# Designing a minibinder against a Phyllobacterium DUF982 protein

Target, a DUF982 domain-containing protein from Phyllobacterium (possibly one domain of it): MPFASVTVLNEHTQKPTIIHSIEEAAEFILFDWPIVPGGLITSARQACLDALQGKVADEIVRDLFIAAAREAGILISTA

Starting binder, 70 residues: NEDEEERLRRLRKYKKALNEFKKEFDDFLEEAERGGHGRSTYREFKIEDLKELVEFLEELVEVLEENLQQ

Predicted complex (target, then binder):
Amino acid sequence: MPFASVTVLNEHTQKPTIIHSIEEAAEFILFDWPIVPGGLITSARQACLDALQGKVADEIVRDLFIAAAREAGILISTA
Amino acid sequence: NEDEEERLRRLRKYKKALNEFKKEFDDFLEEAERGGHGRSTYREFKIEDLKELVEFLEELVEVLEENLQQ
Repeated sequence: MPFASVTVLNEHTQKPTIIHSIEEAAEFILFDWPIVPGGLITSARQACLDALQGKVADEIVRDLFIAAAREAGILISTA
Repeated sequence: NEDEEERLRRLRKYKKALNEFKKEFDDFLEEAERGGHGRSTYREFKIEDLKELVEFLEELVEVLEENLQQ
């Protein structure tokens, strides 16, 4: 189920990516996440797994993804 | 149906990526052992980051496979 969008910077392409769902968040974390220090990305990964198993609400994923993106310096905007 | 085809497509993509990440991790470890770079903060961070990505992708594949069985 889609959630309110989050826009993050893909530092490899230097272009924004809009994230609307858990699956899109997981894919960005897998393929496009920058190599930077930070602990919140671990929480965001776990939230994605938990949400896909129905253990947490999609909004939890969105909140943690936003926090991790802010820590990594790639957060552009939130809806 | 369309939703199932998309889930299968995603699963195949993730399994392929898992094999690639595992190879990258193994190659990176071999370079670290041979290269004589020492244990810099960047190198240790990259090793740990690749390890966590492989673990995340392994778990993601398992969850997606389980969801397709339901």

The site centres on the target's hydrophobic A26, I29, L30, F31, C48, L49 and L52. Around them lie the acidic E23 and E27, the polar R45 and Q53, and a loop from W33 to P37. The binder's helix 1 faces the acidic pair and F31, while helix 2 runs from the loop across L30 to L52.

All structures and binding outcomes here are computed predictions, and none comes from an experiment. Each design makes replacements in the binder and is compared with the working design, the best so far.

## The hydrophobic centre

Problem 1. What do F21->L, F56->L and L60->F do to the starting binder?

Solution. The design is far less likely to bind, by the model, and has no reliable placement. Originally, F21 meets the target's F31, L60 meets its L49, and F56 lies among its A26, I29, L30, R45, C48 and L49. Losing that central ring may be costly, but the three effects cannot be separated.

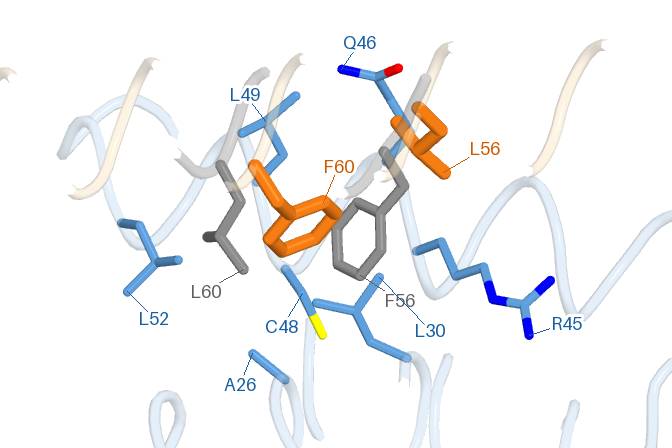
F56->L and L60->F near the target's A26, L30, C48 and L49, with old side chains gray, new ones orange and target residues blue. These views use one predicted model apiece and draw its polar contacts as dashes; a bond that most other predictions lack is treated as absent in the text.

Problem 2. How does the binder fare with L53->A and L57->F?

Solution. It is predicted to bind worse. Position 53, already marginal, now only grazes the target's L30. F57 reaches the target's F31 as well as L30, but the binder's Y14 loses L30 and its F21 loses F31. The larger ring may crowd out its neighbours.

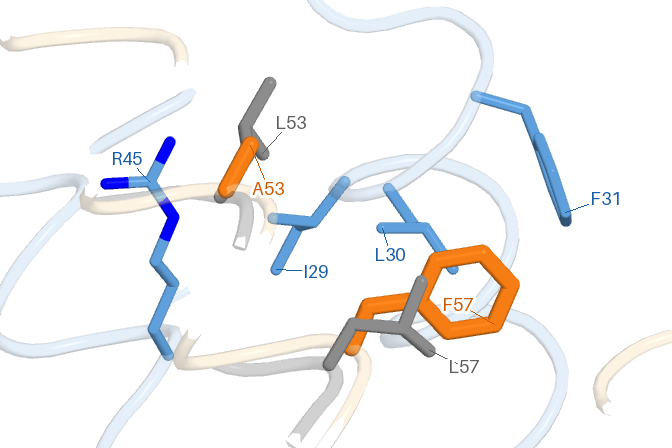
L57->F and L53->A beside the target's I29, L30, F31 and R45.

Problem 3. What follows from E59->D alone?

Solution. The replacement is predicted to be neutral, so the working design stands. The shorter acid still rests against the target's L49, and the binder's L60 gains contact with the target's L30. Extra length at 59 appears unnecessary.

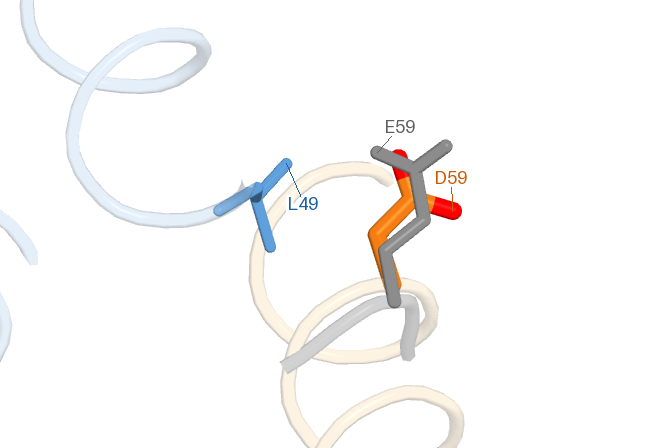
E59->D beside the target's L49.

Problem 4. What is the effect of D49->E with L57->R?

Solution. The pair is predicted to be severely damaging, leaving no dependable complex. D49 only skims the target's I35 and R45, whereas L57 sits on its L30. Putting a charge against that leucine is the likelier cause, though it is not tested alone.

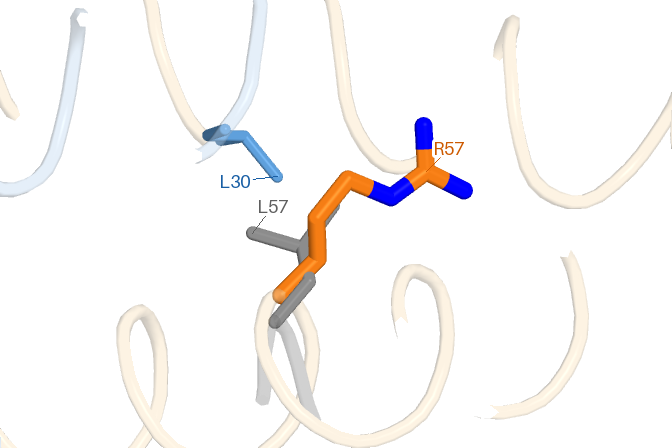
L57->R beside the target's L30.

Problem 5. What happens with A17->G and D26->A?

Solution. This is a much poorer predicted binder, which the model cannot position with confidence. The binder's D26 has no lasting target contact, but A17 touches the target's F31. Glycine removes that methyl group and tends to loosen helices, either of which could matter.

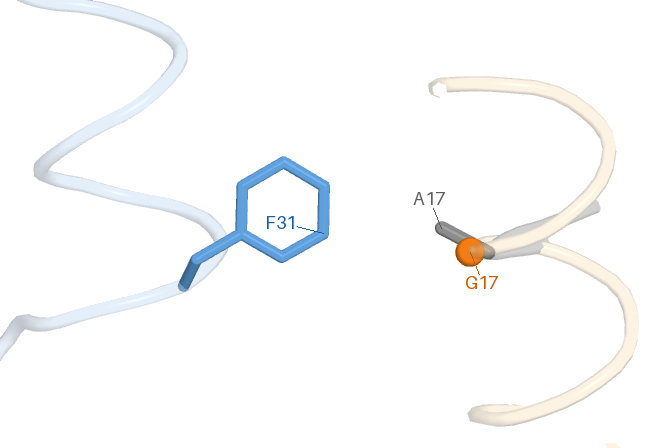
A17->G beside the target's F31.

## The target's loop, acidic pair and nearby surface

Problem 6. How do L8->K, R10->K and F45->L affect the binder?

Solution. Together they are predicted to be neutral and are not kept. Position 8 stays off the interface, and K10 forms salt bridges with the target's E23 and E27, where R10 bridges only E27. F45 spans the target's I35, V36 and P37, while L45 keeps only P37. The binder's Y42 picks up the target's I35 and its L53 picks up L30, perhaps compensating.

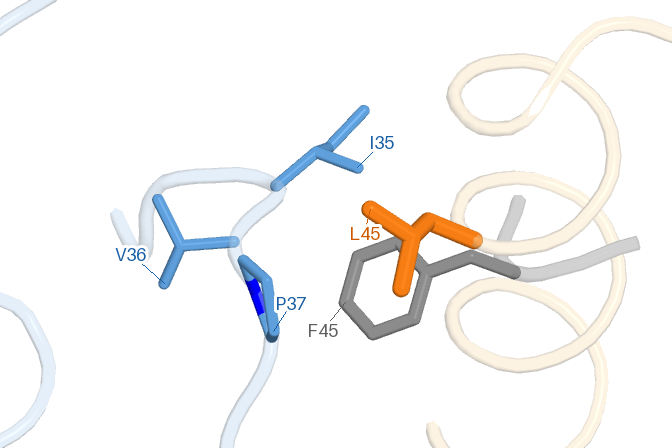
F45->L beside the target's I35, V36 and P37.

Problem 7. What comes of E5->A with D49->H?

Solution. The binder is predicted to bind better, and this becomes the working design. Position 5 makes no regular target contact either way. H49 settles against the target's I35, which aspartate only brushes, and the binder's L53 gains the target's L30. A largely uncharged ring plausibly suits this nonpolar loop better than an acid, although E5->A may contribute.

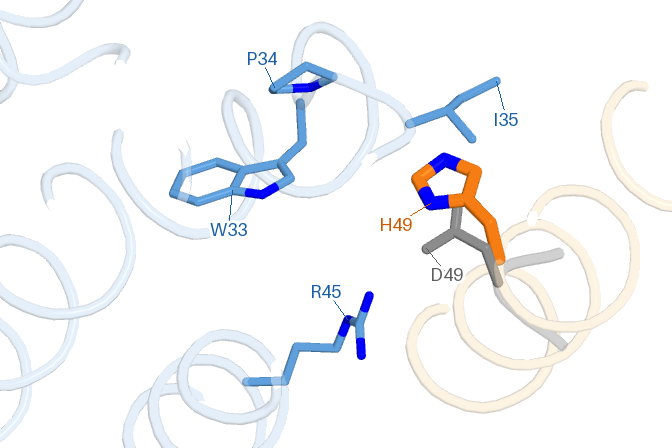
D49->H beside the target's W33, P34, I35 and R45.

Problem 8. What do K13->R, L57->F and L60->V produce?

Solution. The result is a poorer predicted binder. R13 loses the lysine's salt bridge to the target's E27 and its contact with F31. L60 covers the target's A26, L30 and L49, but the shorter valine hardly reaches L49 and L52. As in design 2, F57 gains the target's F31 while the binder's F21 loses it. The binder's R10 and F56 also lose contact with the target's E23 and A26, respectively, so the cost may be shared.

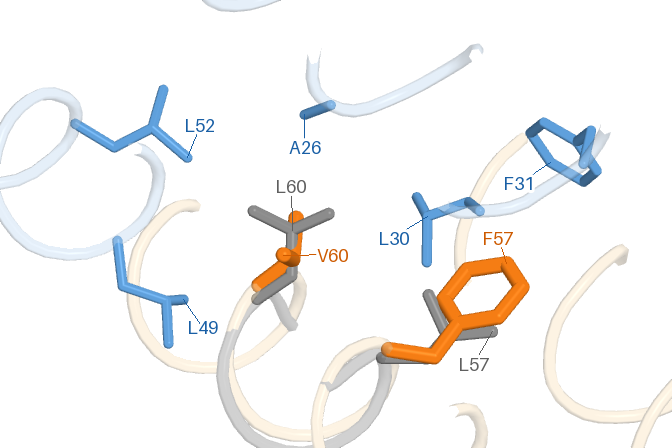
L60->V and L57->F near the target's A26, L30, F31, L49 and L52.

Problem 9. How does R10->Y fare by itself?

Solution. It is predicted to be deleterious. Tyrosine still leans on the target's E23 but cannot keep the salt bridge to E27, and the binder's Y14 loses its hydrogen bond to E27 too. This suggests that the acidic pair favors a positive partner.

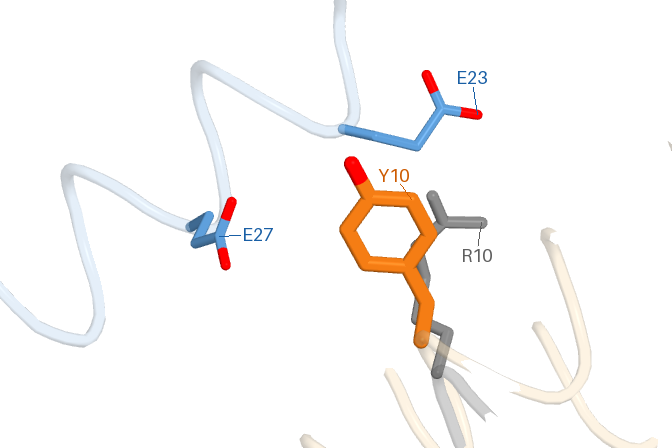
R10->Y beside the target's E23 and E27.

Problem 10. What results from F21->R, L53->V and E59->I?

Solution. Binding is far less likely, by the model, and no credible arrangement emerges. In the working design, F21 covers the target's L30 and F31, L53 meets L30, and E59 meets L49. Arginine is probably a poor match for that oily patch, but the other replacements may add to the loss.

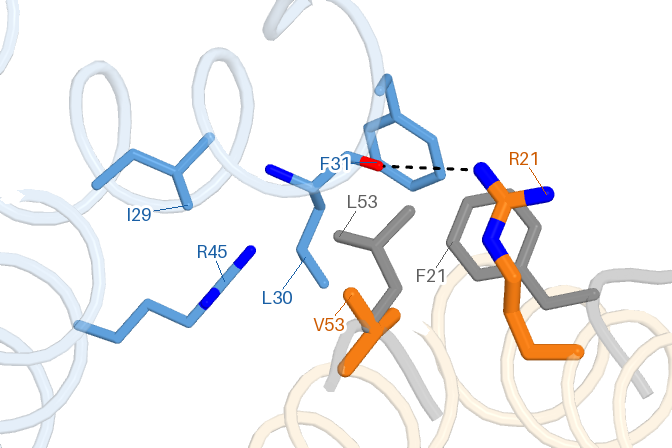
F21->R and L53->V near the target's I29, L30, F31 and R45.

Problem 11. What does F45->L do alone?

Solution. It is predicted to be beneficial and joins the working design. By now F45 contacts only the target's P37, and leucine keeps that contact. The binder's E52 also comes to rest against the target's R45. Leucine may be all this spot needs, though the contacts only partly explain the gain. Design 6 has a different background and two other replacements, so its outcome need not match.

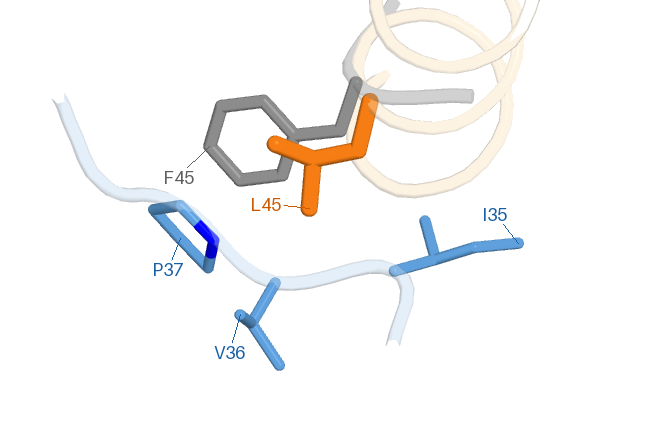
F45->L beside the target's I35, V36 and P37.

## The target's L49 and its neighbours

Problem 12. What changes with E6->R and V63->I?

Solution. The pair is predicted to be tolerated, with no gain, and is set aside. Position 6 stays clear of the target. I63 adds the target's L49 to valine's contacts with L52 and Q53, but the binder's N67 loses its hydrogen bond to the backbone of that L52. The gain and loss may cancel.

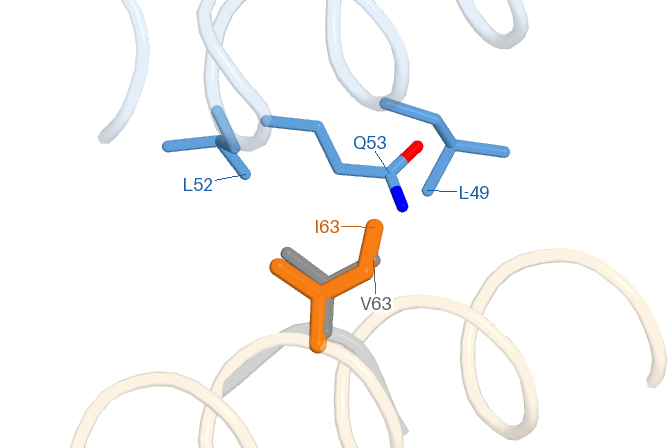
V63->I beside the target's L49, L52 and Q53.

Problem 13. How does the binder respond to N1->S, R43->E and E59->D?

Solution. It is a better predicted binder, and all three replacements carry forward. Positions 1 and 43 have no persistent target contact before or after, and D59 keeps the target's L49. E59->D alone is predicted to be neutral in design 3, and the contacts do not explain this improvement.

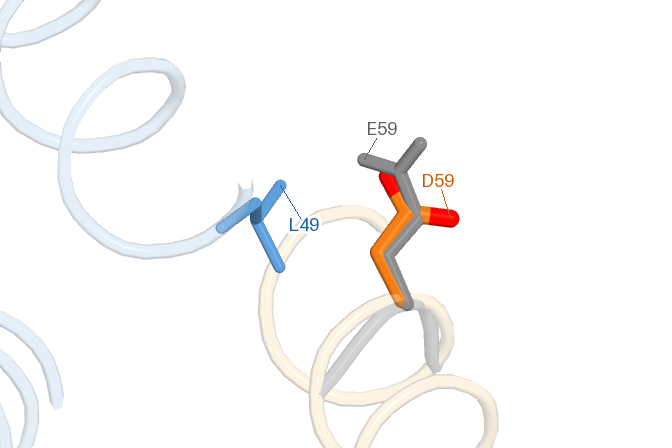
E59->D beside the target's L49.

Problem 14. What is the outcome of R10->K with L60->F?

Solution. The design is about as likely to bind, by the model, and is not adopted. The salt bridge from position 10 moves from the target's E27 to E23, which also gains a hydrogen bond from the binder's Y14. F60 keeps the target's L30 and trades L49 for A26 and L52. The binder's F21 takes up L30 as Y14 releases it. The interface seems to rearrange without net benefit.

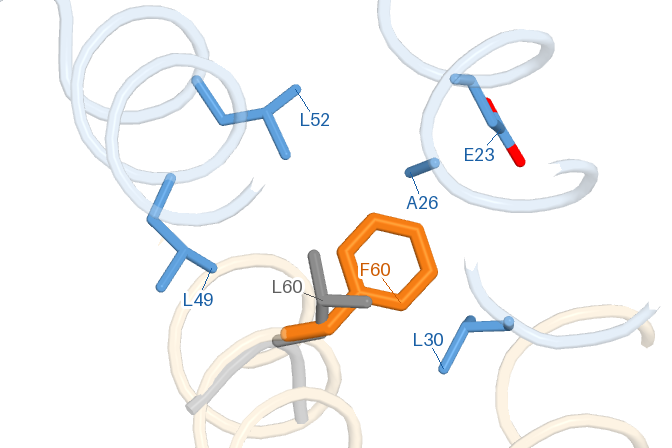
L60->F near the target's E23, A26, L30, L49 and L52.

Problem 15. And L60->F paired with E44->V?

Solution. This combination is predicted to bind much worse. Position 44 has no consistent target contact in either form. F60 adds the target's A26 and C48 to L30 and L49, and the binder shifts. Its R10 and K13 lose their bridges to the target's E27, R7 takes over there, and R10 moves from E23 to the target's F31 and D32. Given design 14, the ring alone cannot be blamed; its effect may depend on the accompanying replacement.

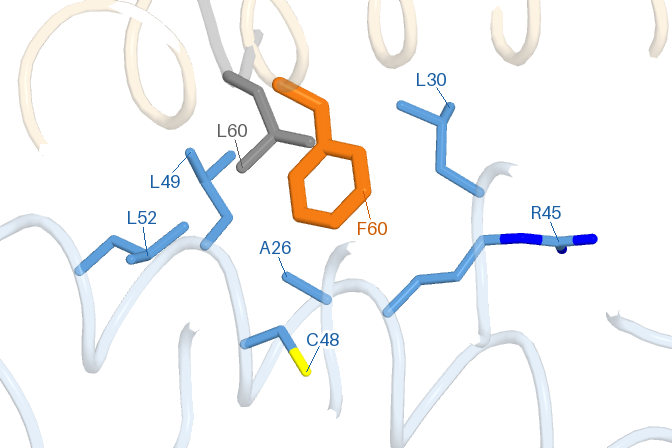
L60->F near the target's A26, L30, R45, C48, L49 and L52.

Problem 16. What do R10->K, F56->Y and E66->D bring?

Solution. They are predicted to be neutral overall, and the working design is unchanged. K10 only grazes the target's acidic pair, and D66 loses a faint contact with its Q53. Y56 hydrogen-bonds to the backbone of the target's A26 and retains I29, L30, R45 and L49, though not C48. The binder's Y14 gains the target's F31, while H49, E52 and L60 lose close contact with the target's W33, R45 and L30, respectively. Keeping an aromatic ring may preserve enough of the central fit.

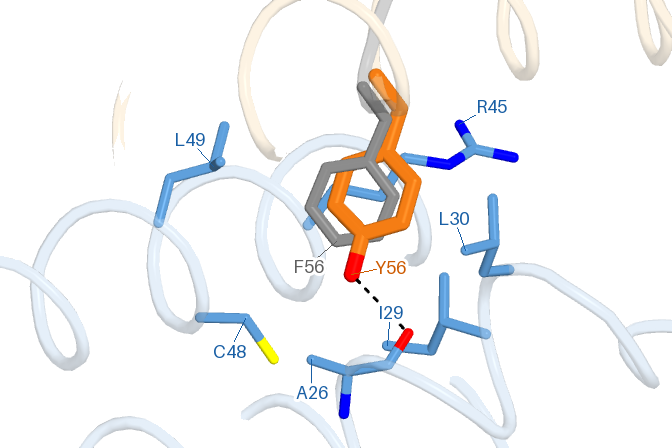
F56->Y among the target's A26, I29, L30, R45, C48 and L49.

## Helix 1 and the rim of the site

Problem 17. What happens when R10->K accompanies A17->G?

Solution. The pair is predicted to be strongly deleterious. K10 keeps the bridge to the target's E27 but lets go of E23. G17 loses the target's F31, although the binder's F21 gains L30. Lysine appears in three designs with little predicted change, while both designs with G17 fall sharply, so glycine is the likelier cause.

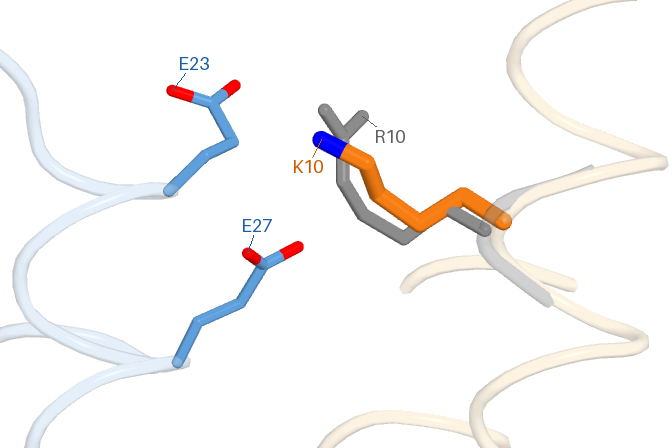
R10->K beside the target's E23 and E27.

Problem 18. How do R10->P and N67->I fare?

Solution. The binder is less likely to bind, by the model, and neither is kept. P10 loses the bridge to the target's E27 and scarcely reaches E23; proline may also distort the helix. I67 swaps a backbone hydrogen bond to the target's L52 for nonpolar contact, and the binder's V63 loses L52. Either replacement could be responsible.

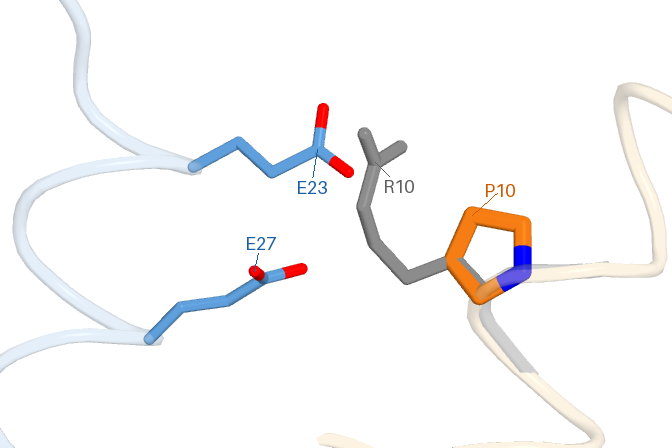
R10->P beside the target's E23 and E27.

## The whole interface

The best overall is design 13, which carries N1->S, E5->A, R43->E, F45->L, D49->H and E59->D. It is predicted to bind far better than the starting binder, with a confidently modelled interface.

Its sequence: SEDEAERLRRLRKYKKALNEFKKEFDDFLEEAERGGHGRSTYEELKIEHLKELVEFLEDLVEVLEENLQQ

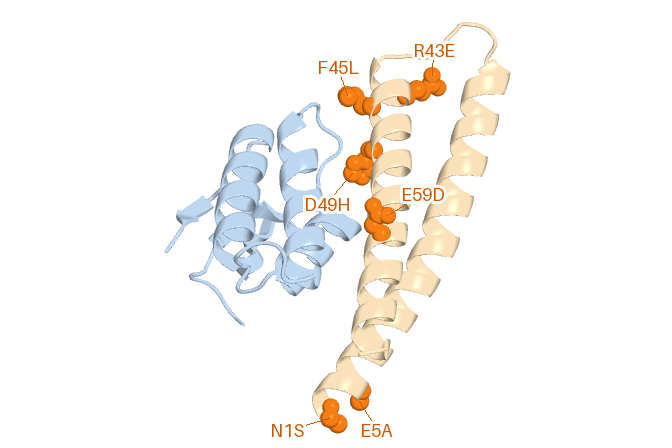
The final complex, with the target pale blue, the binder pale orange and side chains that differ from the start as orange spheres.

The predictions favor hydrophobic cover for the target's L30, F31 and L49: an aromatic ring at binder position 56, phenylalanine at 21, alanine at 17, and leucines at 53, 57 and 60. At the target's loop, they favor leucine at 45 against P37 and, less certainly, histidine at 49 against W33 and I35.

Around that centre, the favored designs face the target's E27 with a positive residue at 10, lysine at 13 and a hydrogen-bonding tyrosine at 14. The binder's E52 pairs with the target's R45, and its V63 and N67 hold the edge at the target's L52. Either acid serves at 59.

The predictions argue against tyrosine or proline at 10, glycine at 17, arginine at 21 or 57, and phenylalanine at 57, while phenylalanine at 60 brings no gain. Most of these warnings come from combined replacements, so they are inferences about the individual positions.